Substitutions in a nanobody against an ESAT-6-like protein

A helical surface that mixes charged, polar and hydrophobic side chains poses an awkward problem for a binder, which must cover the greasy parts without leaving buried polar groups short of partners. The target here, an ESAT-6-like protein from Thermomonosporaceae, offered such a surface to a nanobody. All structures and binding outcomes below were computed, and no affinity was measured.

Target sequence: MSYSSMDFGAMQQAYATFQAKFTQMQSELDDLEKSVESKLAQWEDDAKNAYFDAKRQWEQSAQEIGRVLQQLGEVINFSSETGQSTVRTNVNLISG

Starting nanobody sequence: EVQLVESGGGLVQAGGSLRLSCVASGIYFLPFTMAWYRQPPGNERDWVATIKPTRTLYADSVKGRFTVSRDNAKNTLYLQMNSLEPEDTATYYCWDLIFNIWGQGTLVTVSS

The two are predicted to dock like this:
Amino acid sequence: MSYSSMDFGAMQQAYATFQAKFTQMQSELDDLEKSVESKLAQWEDDAKNAYFDAKRQWEQSAQEIGRVLQQLGEVINFSSETGQSTVRTNVNLISG
Amino acid sequence: EVQLVESGGGLVQAGGSLRLSCVASGIYFLPFTMAWYRQPPGNERDWVATIKPTRTLYADSVKGRFTVSRDNAKNTLYLQMNSLEPEDTATYYCWDLIFNIWGQGTLVTVSS
């Protein structure tokens, strides 16, 4: 696989798109949580417990995604630096 | 990796004010839900305040006295603490939900 600057630009853009989608999801979940939690006093205890169990689960999933995003970002950044160095070396050999 | 570093703690007289800062660093930090907790000497860590994209939440013991805010451009979370009481004495910790990480804490001591 080529380590061209276009390949790294595409990787960075794909990562940025994923990050943006994740950000949007978290904001929408916050809006949902705000709406539900403003009305929880009206709910039976079992329904409250089910809601907080679900909330804990999606927060745990968000933490897993956050860890993956950090790892992918670090890999992309390392690969970009290594690939940019390789591309620069090849350009220097050809053009000087 | 993401790291959180708190600062701004110190010794203050009752009735005084302090502003704590928590600087987040690392590649691709995402400022969503963050919170302040505190651990009084010899006690469990207690929740203080949470900031979310659309709202802020406070423990009853600090409502009206503490304000959480953030500056996303600086990746910095703040806790403005006014009308401090001896019961506010604690190590204050910053926490990030997405990365599930804590800072090392900053000590606040409120003297009578």

Residues are numbered sequentially along each chain, without an antibody numbering scheme. In the starting model, the nanobody's CDR1 lay along the target from Tyr15 to Gln26 and reached Gly73 and Asn77. CDR2 faced Asp30, Glu33, Lys34 and Glu37, while CDR3 touched Phe22, Gln26 and the stretch from Glu59 to Gln70. Each step made one substitution in the template, the best design up to that point, and was judged against it.

The first step put aspartate in place of Phe99 in CDR3, and predicted binding was much weaker. The ring had rested against the target's Gly66 and Gln70, whereas the variant could not be placed reliably. Glycine leaves an open patch on a helix, which a flat ring probably covers better than a small carboxylate that prefers to stay hydrated.

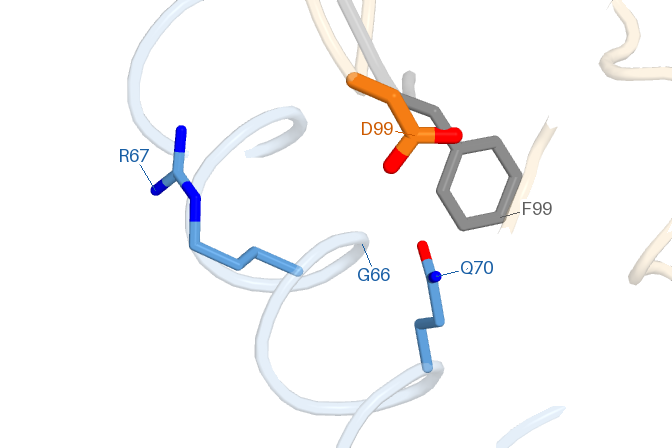
Aspartate in place of Phe99, laid onto the template's pose near target Gly66, Arg67 and Gln70, with the old side chain gray, the new one orange and target residues blue. In every panel, a dashed line is a polar contact in that particular model; the discussion ignores those that don't recur across predictions.

Tyrosine in place of Arg55 in CDR2 was disfavored by the calculation. Arginine had formed salt bridges with the target's Asp30, Glu33 and Glu37, despite the like charge of target Lys55 nearby. Tyrosine kept only the contact with Lys34, and the nanobody's neighboring Thr54 lost its hydrogen bonds to Asp30. A neutral ring seemed unable to hold this polar network together.

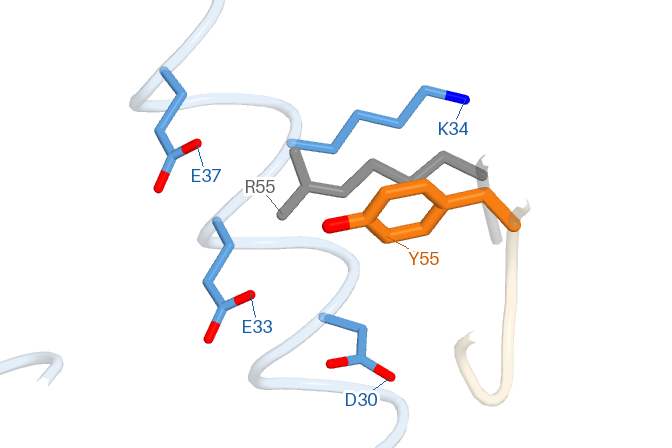
Tyrosine in place of Arg55, with target Asp30, Glu33, Lys34 and Glu37.

With proline in place of Phe99, predicted binding fell sharply. No dependable complex emerged to replace the one in which the ring covered target Gly66 and Gln70. Proline is uncharged but has little reach and constrains the backbone, so lost coverage or a distorted loop could have been responsible.

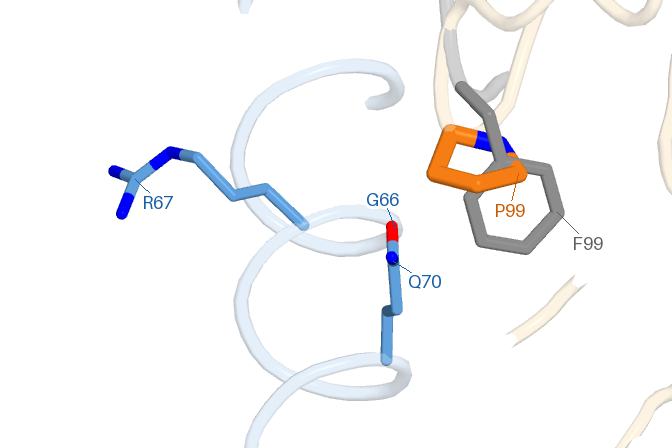
Proline in place of Phe99, with target Gly66, Arg67 and Gln70.

Phenylalanine in place of Leu97 in CDR3 left predicted binding essentially unchanged. Like leucine, it lay against the target's Glu59 and Gln63 and hydrogen-bonded to Gln63 through its backbone. The nanobody's Ile98 gained a contact with Gly66, but to no evident benefit, and the template kept leucine.

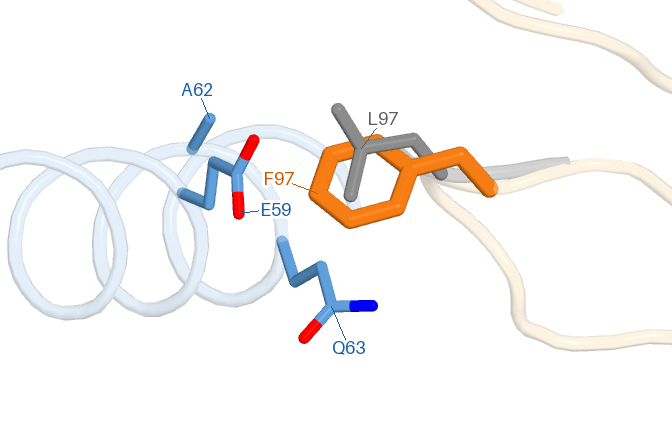
Phenylalanine in place of Leu97, with target Glu59, Ala62 and Gln63.

Next came histidine in place of Lys52 in CDR2, which the calculation strongly disfavored. Lysine had lain against target Asp30 and formed a salt bridge with Glu33; with histidine, the binding arrangement was uncertain. Being shorter and mostly neutral at physiological pH, histidine probably could not sustain that pairing.

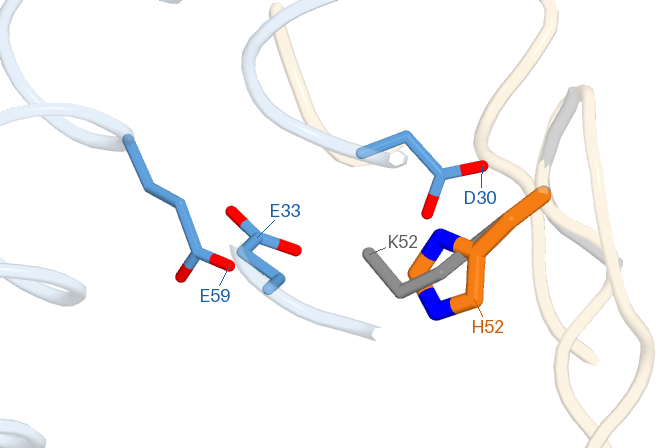
Histidine in place of Lys52, laid onto the template's pose near target Asp30, Glu33 and Glu59.

Glutamate in place of Phe99 gave far weaker predicted binding. The ring's contacts with target Gly66 and Gln70 again gave way to an unreliable model. Extra length did not rescue a carboxylate here, and together with aspartate and proline this suggested a need for a broad hydrophobic surface.

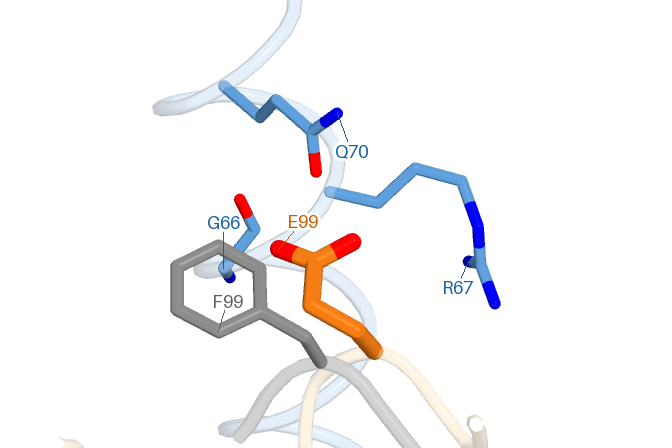
Glutamate in place of Phe99, laid onto the template's pose near target Gly66, Arg67 and Gln70.

When proline stood in place of Leu97, predicted binding weakened. The backbone hydrogen bond to target Gln63 survived, but the side-chain packing against Glu59 and Gln63 disappeared. Since leucine and phenylalanine both supplied that packing and fared alike, the position appeared to need a side chain long enough to reach the helix.

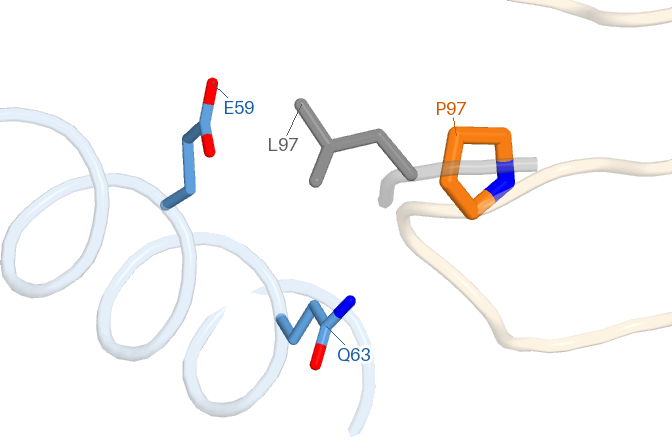
Proline in place of Leu97, with target Glu59 and Gln63.

Aspartate in place of Arg55 was disfavored in the prediction. The variant had no well-determined position on the target, so its contacts could not be read. The likely difficulty was a negative charge introduced where arginine had paired with the target's Asp30, Glu33 and Glu37.

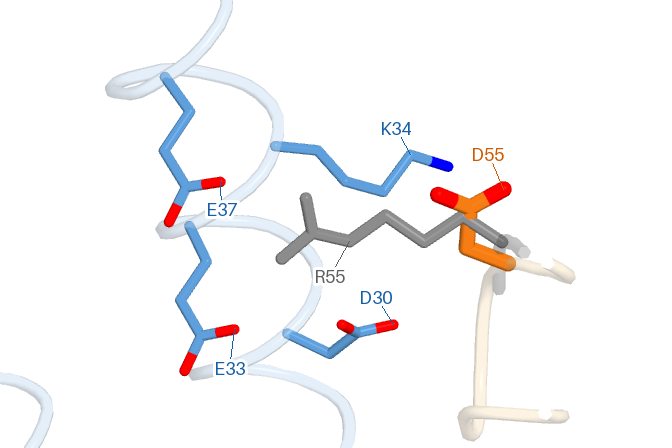
Aspartate in place of Arg55, with target Asp30, Glu33, Lys34 and Glu37.

In CDR1, threonine in place of Ile27 made no appreciable difference to predicted binding. Isoleucine had leaned on the target's Asn77, and threonine formed a hydrogen bond to it instead. The new bond may only have repaid the cost of displacing water and the lost packing. Isoleucine stayed in the template.

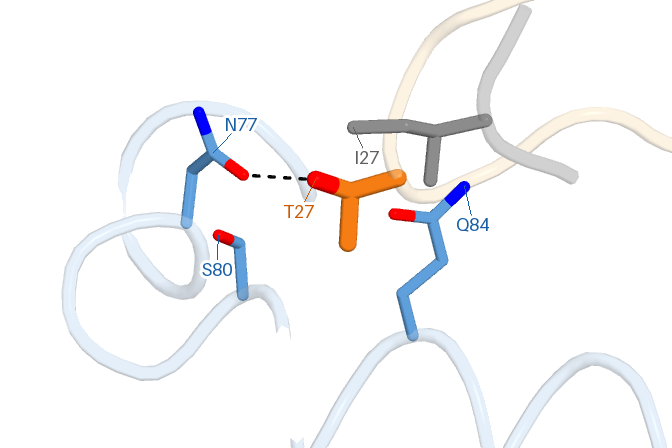
Threonine in place of Ile27, with target Asn77, Ser80 and Gln84.

Alanine in place of Tyr28, also in CDR1, made predicted binding stronger. Tyrosine had touched the target's Tyr15 and Gly73. Alanine sat against Leu69 and Gln70 instead, while the nanobody's Ile27 gained a contact with Gly73. The change of partners suggested that removing the bulky ring let the loop settle differently against the helix. This variant became the template.

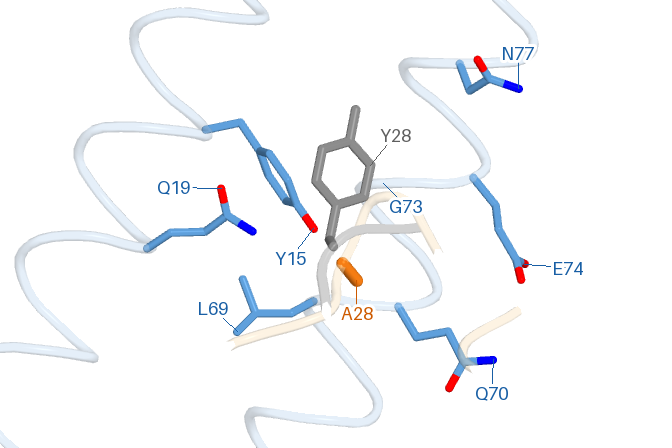
Alanine in place of Tyr28, with target Tyr15, Gln19, Leu69, Gln70, Gly73, Glu74 and Asn77.

On that template, lysine in place of Arg55 was heavily disfavored by the calculation. The charge was preserved, yet the variant yielded no trustworthy complex. Arginine's broad guanidinium group can donate hydrogen bonds in several directions, and lysine's compact amino group presumably could not span target Asp30, Glu33 and Glu37 in the same way.

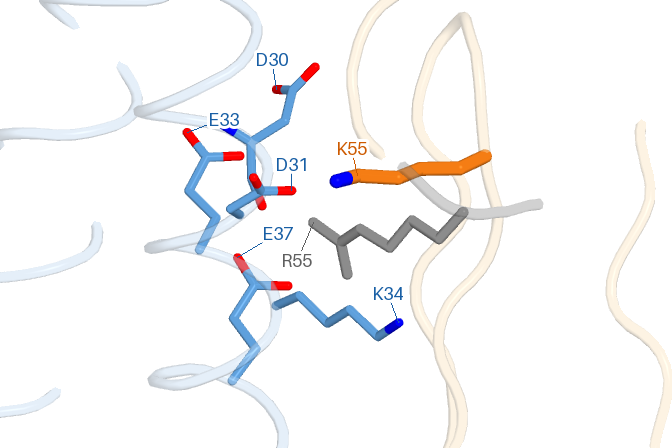
Lysine in place of Arg55, with target Asp30, Asp31, Glu33, Lys34 and Glu37.

Phenylalanine in place of Ile98 in CDR3 led to weaker predicted binding. Isoleucine had touched the target's Phe22 and Ala62, and the ring kept these while also reaching Ile65, Gly66 and Leu69. The wider contact does not explain the loss, although the ring may have fitted poorly between the helices.

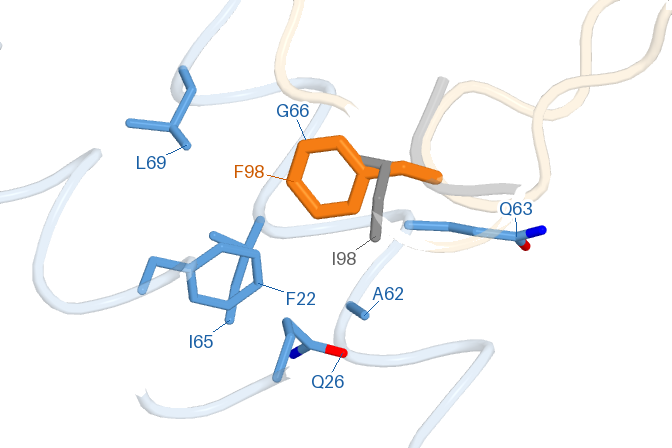
Phenylalanine in place of Ile98, with target Phe22, Gln26, Ala62, Gln63, Ile65, Gly66 and Leu69.

The calculation favored glutamine in place of Phe32 in CDR1. The ring had contacted the target's Phe22, Thr23 and Gln26, whereas glutamine touched only Gln26, and the nanobody's Phe99 picked up a contact with Gln70. A flexible amide may have suited this partly polar spot and let CDR3 seat better, though the contacts alone do not settle the cause. The substitution joined Ala28 in the template.

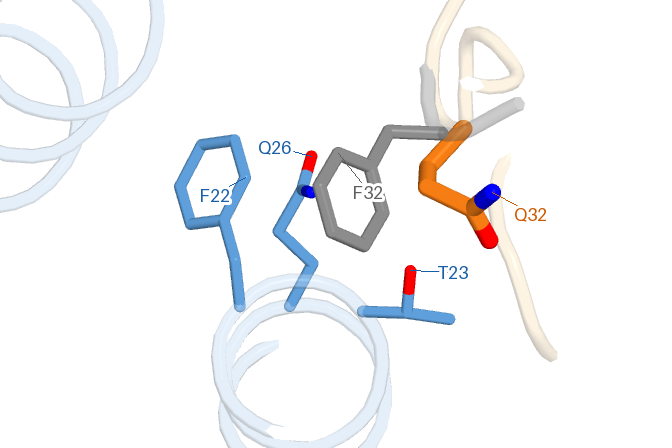
Glutamine in place of Phe32, with target Phe22, Thr23 and Gln26.

Leucine in place of Arg55 weakened predicted binding greatly, and the model no longer located the nanobody with any certainty. A hydrocarbon side chain offers nothing to the target's Asp30, Glu33 and Glu37. Taken with tyrosine, aspartate and lysine, it implied that both the charge and the shape of arginine mattered.

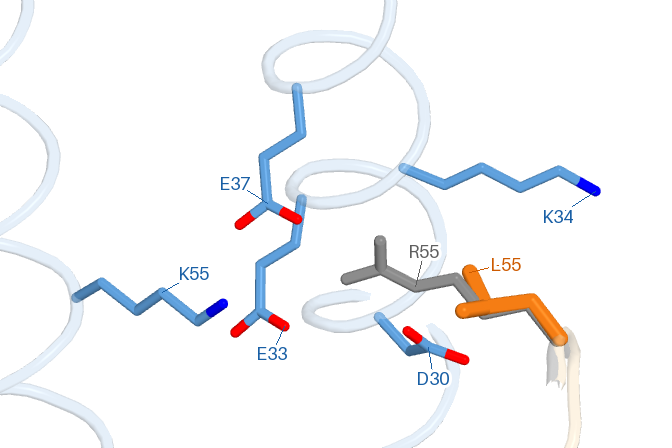
Leucine in place of Arg55, laid onto the template's pose near target Asp30, Glu33, Lys34, Glu37 and Lys55.

Predicted binding was much weaker with leucine in place of Ile98. In this template isoleucine contacted the target's Phe22, Gln26, Ala62 and Gly66, and leucine retained all but Gln26. That small difference hardly accounts for so large a drop. Isoleucine branches next to the backbone, unlike leucine or phenylalanine, and that shape may have been important to the fit.

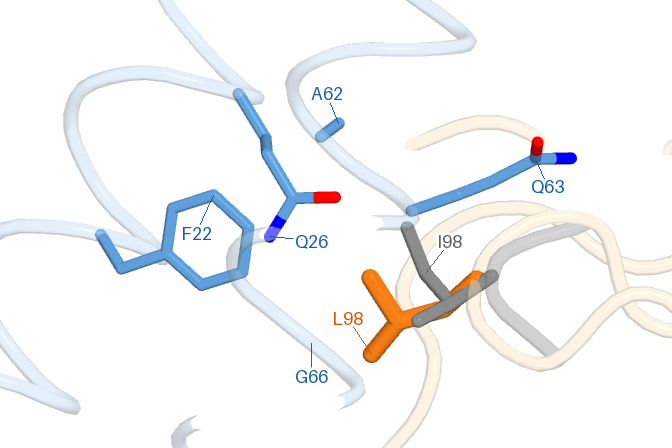
Leucine in place of Ile98, with target Phe22, Gln26, Ala62, Gln63 and Gly66.

Leucine in place of Phe29 in CDR1 was about neutral in the calculation. Both side chains nestled against the target's Gln19, Phe22, Gly66 and Leu69, so hydrophobic bulk seemed sufficient without aromaticity. The template retained phenylalanine.

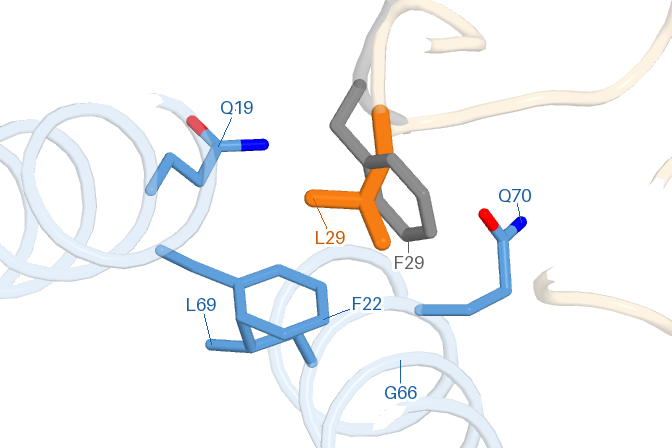
Leucine in place of Phe29, with target Gln19, Phe22, Gly66, Leu69 and Gln70.

With asparagine in place of Lys52, predicted binding dropped steeply. Lysine had touched target Asp30 and paired with Glu33, and the variant gave no credible binding mode. As with histidine, a shorter side chain without a dependable positive charge apparently could not serve these carboxylates.

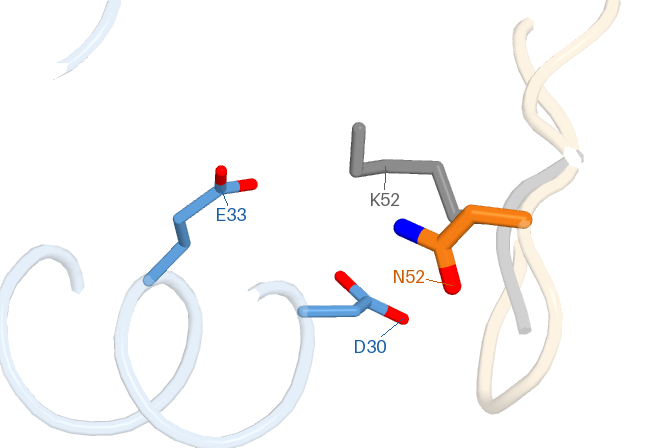
Asparagine in place of Lys52, laid onto the template's pose near target Asp30 and Glu33.

The best design overall therefore carried alanine in place of Tyr28 and glutamine in place of Phe32. Its predicted binding was much stronger than that of the starting nanobody, although the modelled interface was only moderately confident.

Final nanobody sequence: EVQLVESGGGLVQAGGSLRLSCVASGIAFLPQTMAWYRQPPGNERDWVATIKPTRTLYADSVKGRFTVSRDNAKNTLYLQMNSLEPEDTATYYCWDLIFNIWGQGTLVTVSS

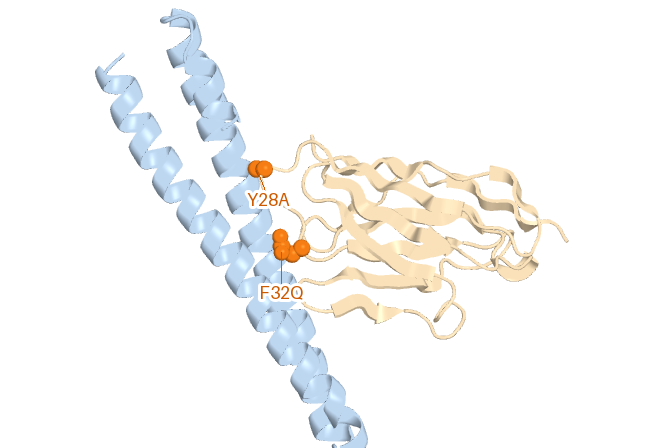
The final complex, with the target pale blue, the nanobody pale orange and the side chains that differ from the start as orange spheres.

For this target, the predictions favor a positively charged CDR2 facing the acidic patch. That means lysine at binder position 52, paired with target Glu33, and specifically arginine at 55, spanning Asp30, Glu33 and Glu37. Between them, the binder's Thr54 hydrogen-bonded to Asp30 and Asp31 in the final model. In CDR3 they favor leucine or phenylalanine at 97 against target Glu59 and Gln63, isoleucine at 98 against Phe22, Gln26, Ala62 and Gly66, and phenylalanine at 99 beside Gln70.

In CDR1 the predictions favor less bulk at 28, where alanine's backbone hydrogen-bonded to target Gln19 and Gln70 in the final model, and polar glutamine at 32 beside Gln26. Binder position 29 accepted either hydrophobic residue tried, and 27 took isoleucine or threonine. The calculations argue against proline at 97 or 99, acids at 55 or 99, and giving up the positive charges of CDR2. They also warn against assuming that a wider contact will help, or that swaps as mild as lysine for Arg55 and leucine for Ile98 will be harmless.